# Substitutions in a nanobody designed against CWC27

The target is the cyclophilin-type domain of peptidyl-prolyl isomerase CWC27 from Mycosarcoma maydis.

Target sequence: SSGLVDLVTSKGTISIALFPTQAPLACRNFLTLALEGFYDNLVFHRLIPNFILQTGDPSATGTGGESIYGEPFPIESHSRLKFNRRGLLGMAANQDRTNESQFFLTLDATPELTGKHTLMGKVEGKSIYTLVELVEGVELVDGDRPRYPIKLHEVRV

Starting nanobody, numbered sequentially: EVQLVESGGGLVQPGRSLTLSCAASGFSIDDYFMGWYRQAPGKQRELVAAITSRSIYYADSVKGRFTISRDNAKNSIYLQMNSLRPEDTALYYCAAPGPEYGKDYWGQGTQVTVSS

Predicted complex (target, then binder):
């Protein structure tokens, strides 16, 4: 179907349906970075329990990334897309409401993110259980960094 | 300017209670995941409790003893700590972590010491 990708992780594959009509800049950026190998062999550098699981930074510091447009690009908000359940795919944002490469998956409803972050896709089908398994029992250091790396091997288009 | 200011820490005997407060300025707490973290000497910082517009989280070590709440009118969150134990001794931080590049908002911390 349109905009389907796989996040190949250390505990299995999470299938994502993208929303390219509602978030065209973010989806083009995400797909292009995936095809270029930008997301190969990354870690999920940040896990906040019952909130988000975040990746997309090759430096794994939380400050890194880039976009295909040569600069950060604006968030894309749609009135019918709300962060109202787990398994939604969103873009991390700079303070000026722009995106680069970092993205997150919701682990619960996160309505405080609606309108502040691009919502660009959702986890499909039973692969939601792979997301649950990926974050289950994870030991964290410094509040939110997984002690043992949770790996993103690639984003397969 | 964003600030988070914790208060309410102190020295208490085991089995007693304390209430911590965190006053936020420069942003609305209603728009953020808000959390209490603690760091005991020689230990890693850990999330103790968190509150969003919809849900509440507690670490297993504090379930049934601690209660997080918020007051949007005062732009503040609170941590009611009952049945305190010596292992609850730590520097307690208020924080607003989010999926933003490189920036979480943190307070300076308030010390809680539980000792006979």
């Amino acid at each position: 179907s349109s905009g389907l990708v796989d996040l190949v992780t250390s505990k299995g594959t999470i299938s994502i349906a993208l929303f390219p009509t509602q978030a065209p800049l973010a989806c083009r950026n995400f797909l292009t970075l995936a095809l270029e190998g930008f997301y190969d062999n990354l870690v999920f550098h940040r896990l906040i329990p019952n909130f988000i699981l975040q990746t997309g930074d090759p430096s794994a510091t939380g400050t890194g990334g880039e976009s295909i447009y040569g600069e950060p690009f604006p968030i894309e908000s749609h009135s019918r897309l709300k962060f109202n359940r787990r398994g939604l795919l969103g873009m991390a944002a700079n303070q000026d409401r722009t995106n680069e490469s970092q993205f997150f998956l919701t682990l619960d409803a996160t309505p405080e993110l609606t309108g502040k972050h691009t919502l660009m896709g959702k986890v499909e089908g039973k692969s939601i259980y792979t997301l649950v398994e990926l974050v289950e029992g994870v030991e964290l250091v410094d509040g939110d960094r997984p002690r043992y790396p949770i790996k993103l091997h690639e984003v397969r288009v | 300017e964003v600030q988070l200011v914790e208060s309410g820490g102190g020295l208490v005997q085991p089995g007693r209670s304390l209430t911590l407060s965190c006053a936020a300025s420069g942003f609305s707490i209603d728009d953020y995941f808000m959390g209490w973290y603690r760091q005991a000497p020689g230990k890693q910082r850990e999330l103790v409790a968190a509150i969003t517009s919809r849900s509440i989280y507690y670490a297993d070590s504090v379930k049934g003893r601690f209660t997080i709440s918020r007051d949007n009118a005062k732009n503040s969150i609170y941590l009611q700590m009952n049945s305190l134990r010596p292992e609850d001794t730590a520097l307690y931080y208020c924080a607003a972590p989010g999926p933003e590049y490189g920036k979480d908002y943190w307070g300076q911390g308030t010390q809680v010491t539980v000792s006979s």

All structures, and all gains, losses and ties in binding, are computed estimates rather than measurements.

## Serine in place of Gly98 and Glu100

Both substitutions lie in the nanobody's CDR3 loop, where the Gly98 backbone hydrogen-bonds to target Arg46 and Glu100 only grazes target Arg46, Ala93 and His117. The candidate is predicted to bind better and becomes the parent. Ser98 keeps the Arg46 bond, and the Ser100 backbone gains one to target Gln54. A shorter residue at 100 may help seat the loop, though either serine could be responsible.

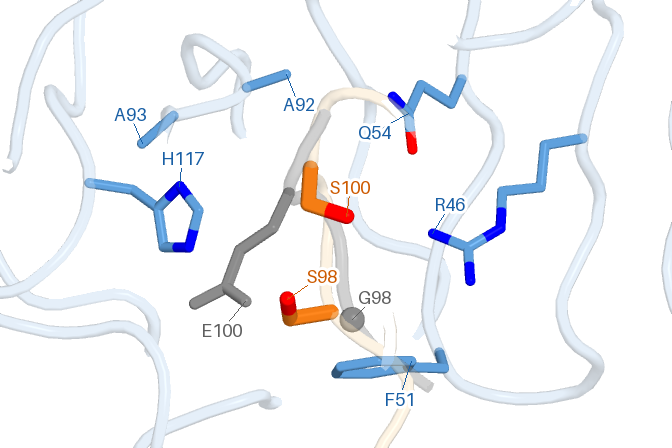
Serine in place of Gly98 and Glu100, with old side chains gray, new ones orange and target residues, including Arg46 and Gln54, blue. Dashes in these pictures mark polar contacts in a single prediction; some don't hold up in repeat predictions, and the text doesn't count them.

## Isoleucine in place of Ser100, asparagine in place of Tyr101

Nanobody Ser100 bonds to target Gln54, while Tyr101 lies against target residues including Ala92 to Asn94 and hydrogen-bonds to the target backbone from Glu100 to Gln102. Predicted binding is about the same, and the parent stays. Ile100 keeps the backbone bond, and Asn101 bonds to target Ala93, Asn94 and Gln102, perhaps compensating for the lost ring.

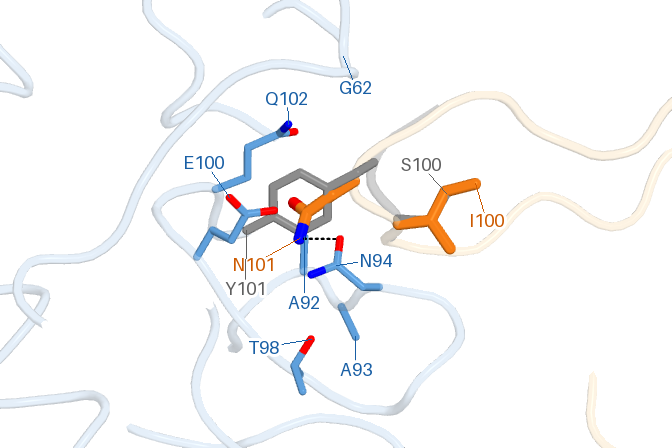
Isoleucine and asparagine in place of Ser100 and Tyr101, near target Ala93, Asn94 and Gln102.

## Tryptophan in place of Arg54, histidine in place of Pro99

Arg54 in CDR2 touches target Pro111, and nanobody Pro99 fills a pocket lined by target Ile52, Ala92, Phe104, Leu113 and His117. This candidate is predicted to bind far worse and is dropped. No reliable complex emerges, so contacts cannot explain the loss, although histidine plausibly fits this largely nonpolar pocket poorly.

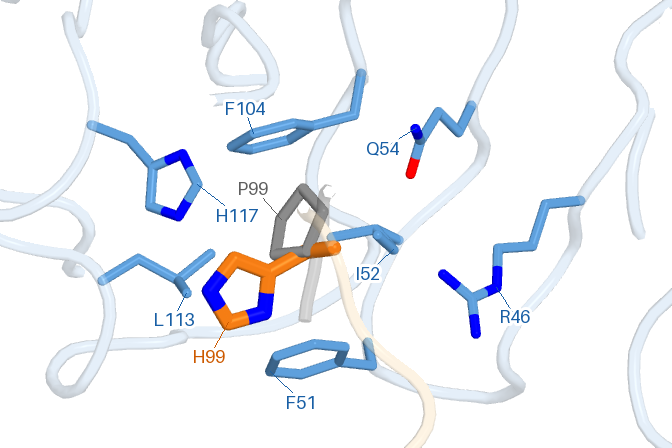
Histidine in place of Pro99, among target Phe104, Leu113 and His117.

## Valine in place of Pro99, histidine in place of Tyr105

Nanobody Pro99 occupies the pocket, whereas Tyr105 just brushes target Gln95. The pair is predicted to bind far worse and is discarded. Val99 retains the pocket contacts, His105 makes no lasting contact, and framework Gln44 and Arg45 lose bonds to target Asp142 and Gly143. Proline's rigid ring may matter beyond the surface it covers.

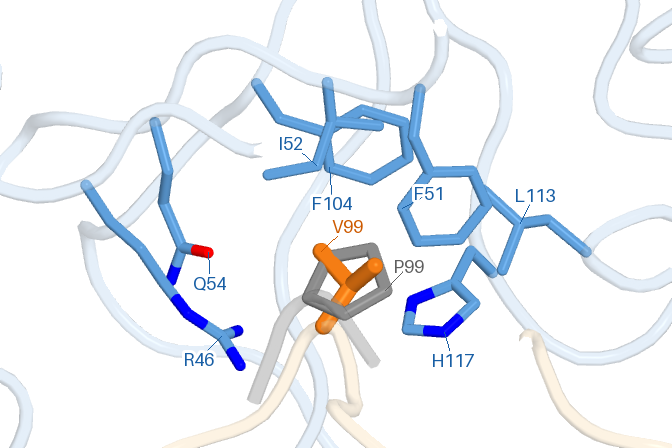
Valine in place of Pro99, among target Phe51, Ile52 and Phe104.

## Tyrosine in place of Arg54, threonine in place of Tyr101

In the parent, Arg54 meets target Pro111 and Tyr101 reaches target Glu100 to Gln102. The candidate is predicted to bind worse, so the parent remains. Tyr54 contacts target Ala109 and Pro111, while Thr101 bonds to target Ala93 and Asn94 but gives up most of tyrosine's packing, a possible cause.

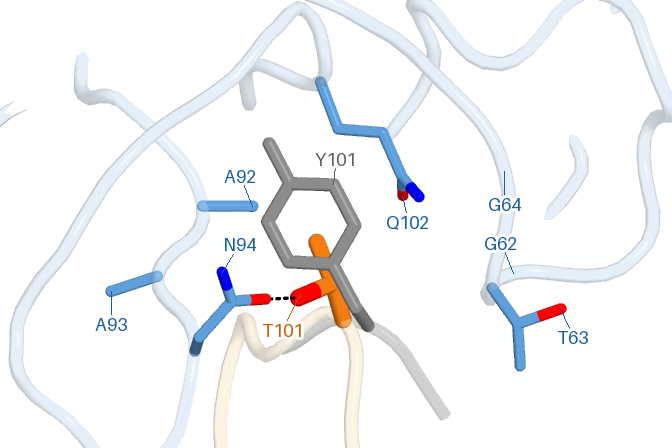
Threonine in place of Tyr101, beside target Ala93, Asn94 and Gln102.

## Histidine in place of Pro99, alanine in place of Ser100

Nanobody Pro99 and Ser100 make backbone bonds to target Ala93 and Gln54, respectively, with proline's ring in the pocket. Predicted to bind far worse, the candidate is set aside. It cannot be placed reliably on the target, and the repeated result points to histidine as the likely cause.

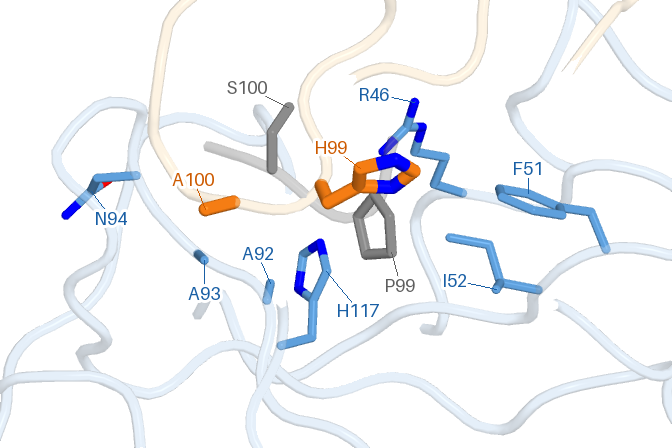
Histidine and alanine in place of Pro99 and Ser100, near target Phe51, Ala93 and His117.

## Alanine in place of Tyr101, arginine in place of Gly102

Nanobody Tyr101 covers target Ala92 to Asn94, and Gly102 pairs backbone to backbone with target Gly62. This variant is predicted to bind worse and is not kept. Ala101 hardly reaches the target, Arg102 trades the Gly62 bond for one to target Gln95, and Ser100 loses its bond to target Gln54. Lost packing and a shifted backbone may both contribute.

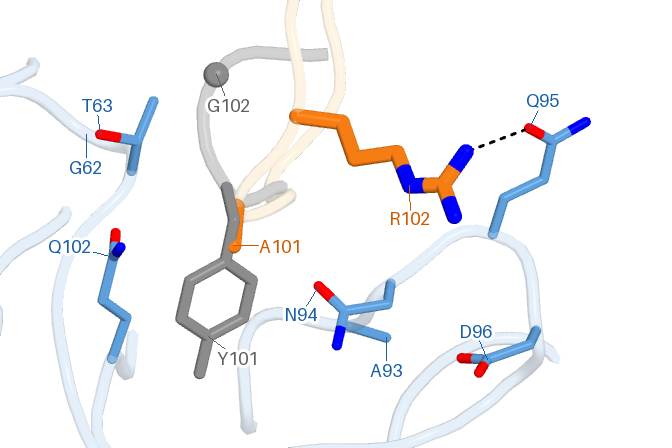
Alanine and arginine in place of Tyr101 and Gly102, near target Gly62 and Gln95.

## Proline in place of Tyr101, arginine in place of Gly102

The same nanobody residues change, with their packing around target Ala93 and their bond to target Gly62. The candidate is predicted to bind worse, leaving the parent unchanged. Pro101 still rests on target Ala92 to Asn94, but Arg102 loses the Gly62 bond and approaches target Arg46, where the positive charges probably repel.

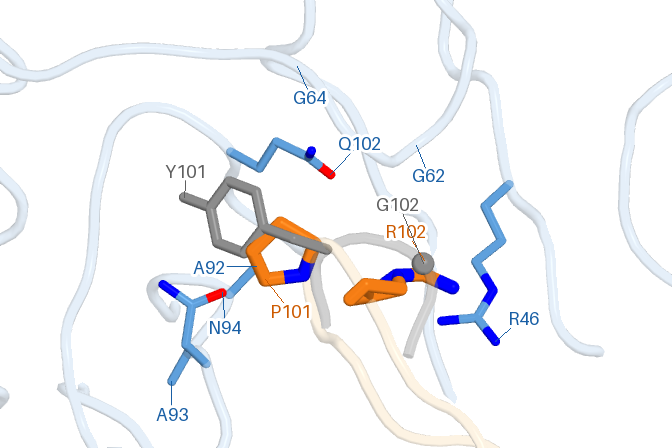
Proline and arginine in place of Tyr101 and Gly102, near target Arg46, Gly62 and Ala93.

## Tyrosine in place of Phe33, valine in place of Ser100

Phe33 in CDR1 lies against target Ile48 and Phe51, and nanobody Ser100 bonds to target Gln54. The candidate is predicted to bind worse, though with some doubt, and is not adopted. Tyr33 keeps its packing and adds bonds to target Pro49 and Glu112, while Val100 touches target Gln95 but loses the Gln54 bond. This loss, with others at nanobody Asp31, Gln44 and Tyr101, may outweigh the gains.

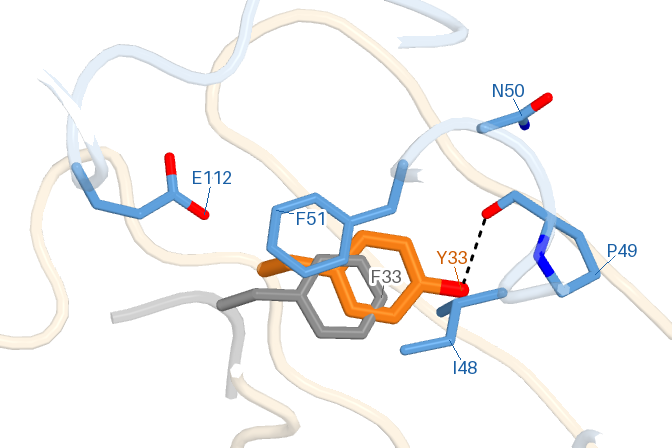
Tyrosine in place of Phe33, beside target Ile48, Pro49 and Phe51.

## Valine in place of Pro97, glutamine in place of Tyr101

In CDR3, Pro97 contacts target Ile48 and Tyr101 extends to target Glu100. Predicted binding is essentially unchanged, and the parent is retained. Val97 still meets Ile48, and Gln101 hydrogen-bonds to target Ala93, Asn94 and Glu100, suggesting that a long polar side chain can stand in for tyrosine.

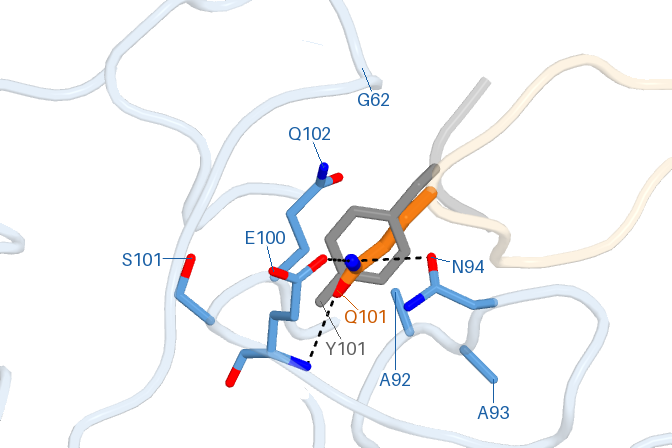
Glutamine in place of Tyr101, near target Ala93, Asn94 and Glu100.

## Glycine in place of Thr52, arginine in place of Ser53

In CDR2, Thr52 rests on target Glu112 and Ser53 skims target Pro111. The candidate is predicted to bind better and becomes the parent. Gly52 makes little contact, but Arg53 lies against both of these helix residues and bonds to Glu112 through its backbone. Arginine's length and positive charge may suit this acidic spot, although the two substitutions are not tested separately.

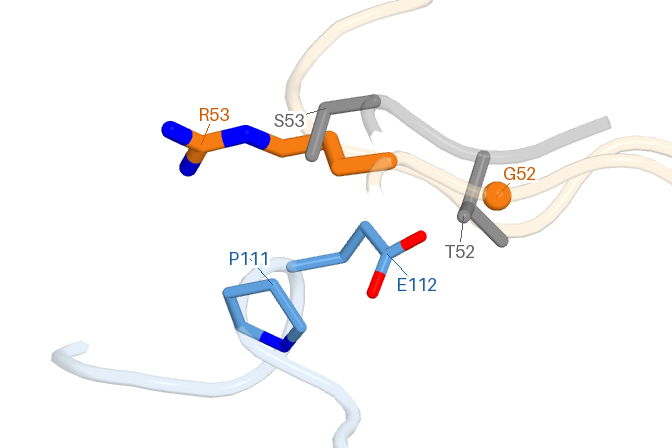
Glycine and arginine in place of Thr52 and Ser53, beside target Pro111 and Glu112.

## Leucine in place of Tyr57, tyrosine in place of Pro97

Tyr57 in CDR2 covers target Pro49 and Asn50, while nanobody Pro97 meets target Ile48. The combination is predicted to bind far worse and is dropped. Leu57 keeps only Pro49, Tyr97 still touches Ile48, and nanobody Asp31 and Gln44 lose hydrogen bonds. A bulky ring at 97 may displace the nanobody, and reduced packing at 57 could add to the cost.

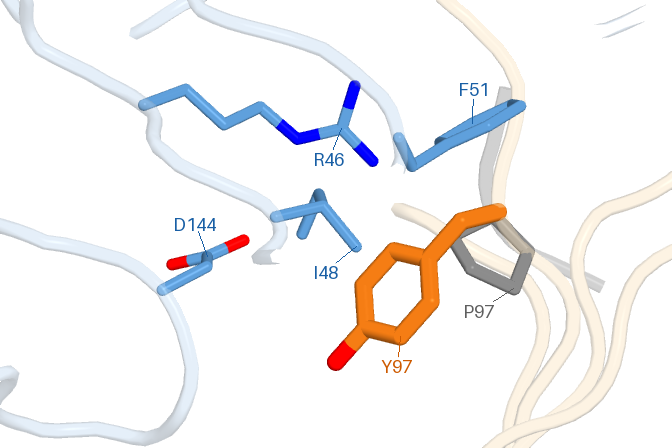
Tyrosine in place of Pro97, near target Arg46, Ile48 and Phe51.

## Leucine in place of Pro97, asparagine in place of Lys103

Nanobody Pro97 sits against target Ile48, and Lys103 has no stable partner in the parent. This candidate is predicted to bind better, and both substitutions are carried forward. Leu97 keeps the Ile48 contact, Asn103 grazes target Gln95, and nanobody Pro99 regains contact with target Ile52. Leucine may fit the nonpolar surface more snugly, but the contacts do not show which substitution helps.

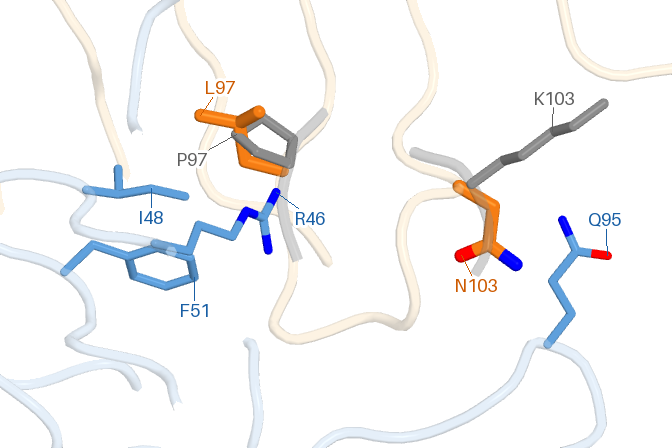
Leucine and asparagine in place of Pro97 and Lys103, near target Ile48 and Gln95.

## Asparagine in place of Tyr32, tyrosine in place of Pro99

Tyr32 in CDR1 lightly touches target Glu112 and Lys116, while nanobody Pro99 fills the pocket and bonds to target Ala93. The variant is predicted to bind far worse and is discarded. Asn32 stays peripheral, and Tyr99 loses the Ala93 bond and contact with target Phe51, Ala92 and Phe104. Tyrosine is probably too large to seat fully.

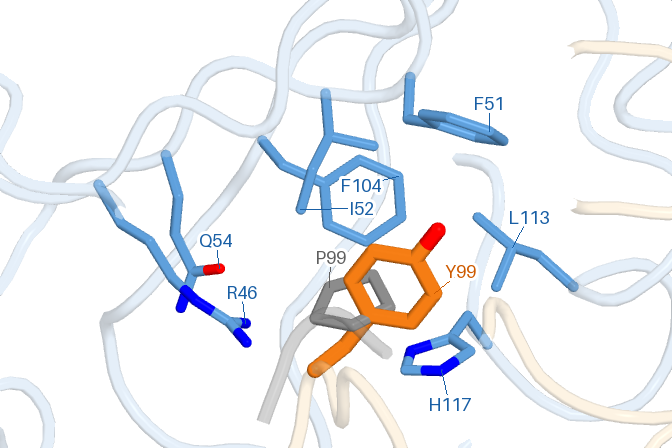
Tyrosine in place of Pro99, near target Phe51, Phe104 and His117.

## Tryptophan in place of Leu97, asparagine in place of Tyr101

Nanobody Leu97 contacts target Ile48, and Tyr101 bonds to target Glu100 to Gln102. The candidate is predicted to bind far worse, so the parent stays. Trp97 still meets Ile48 and Asn101 bonds to target Asn94 and Gln102, but nanobody Arg53 loses its bond to target Glu112. Because an earlier candidate tolerates Asn101, tryptophan's bulk is the likelier cause.

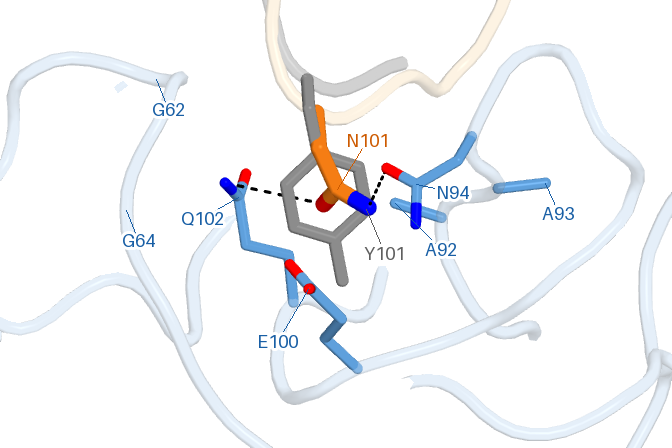
Asparagine in place of Tyr101, beside target Asn94 and Gln102.

## Proline in place of Tyr101, alanine in place of Gly102

Nanobody Tyr101 lies along target Ala92 to Asn94, and Gly102 bonds to target Gly62. The candidate is predicted to bind about as well as the parent, which is kept. Pro101 preserves that packing and adds a backbone bond to target Thr63, while Ala102 only brushes Gly62. Although the parents differ, this suggests that arginine at 102 explains the earlier loss with Pro101.

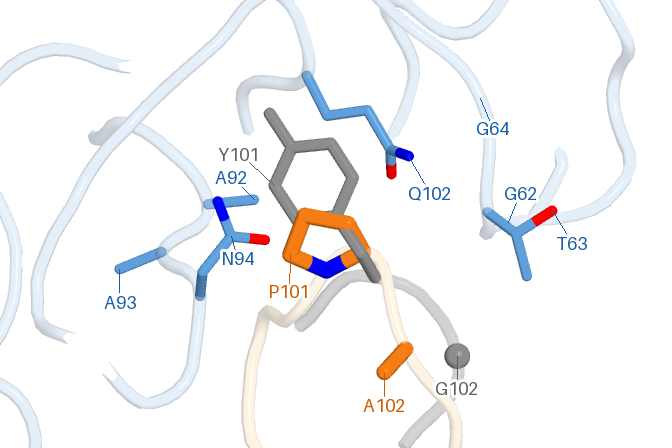
Proline and alanine in place of Tyr101 and Gly102, near target Gly62, Thr63 and Ala93.

## What the target wants from a binder

The best design carries Gly52, Arg53, Leu97, Ser98, Ser100 and Asn103, and is predicted to bind far better than the starting nanobody.

Final sequence: EVQLVESGGGLVQPGRSLTLSCAASGFSIDDYFMGWYRQAPGKQRELVAAIGRRSIYYADSVKGRFTISRDNAKNSIYLQMNSLRPEDTALYYCAALSPSYGNDYWGQGTQVTVSS

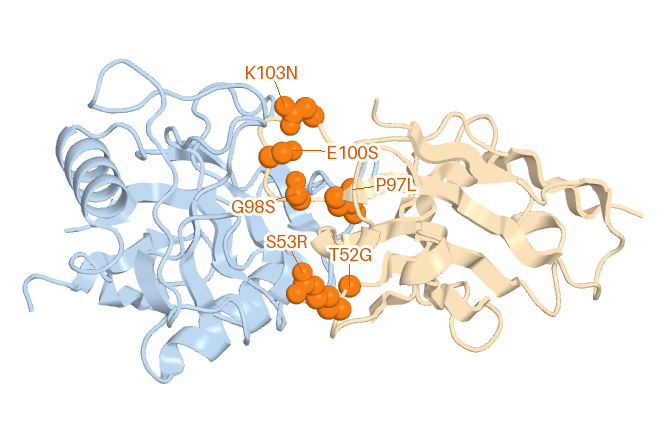
The final complex, with the target pale blue, the nanobody pale orange and side chains that differ from the start as orange spheres.

The predictions favor proline at nanobody position 99, in the pocket formed by target Phe51, Ile52, Ala92, Phe104, Leu113 and His117. Every candidate with histidine, valine or tyrosine there is predicted to bind far worse. Around it, small residues at 98, 100 and 102 offer backbone bonds to target Arg46, Gln54 and Gly62, although isoleucine can be accommodated at 100. Position 101 is more forgiving: tyrosine serves well, and asparagine, glutamine and proline each appear in a neutral candidate. Against target Ile48, position 97 suits a medium-sized aliphatic side chain such as leucine.

Outside CDR3, the predictions favor Gly52 together with Arg53 beside target Pro111 and Glu112. They also favor keeping aromatic Phe33 and Tyr57 against the target stretch from Ile48 to Phe51. A salt bridge from nanobody Asp104 to target Arg46 and framework contacts with target Val141 to Gly143 add to the modelled interface, though no substitution tests them.

As far as paired substitutions can show, the predictions argue against replacing nanobody Pro99, and against aromatic rings at 97, alanine or threonine at 101, and arginine at 102.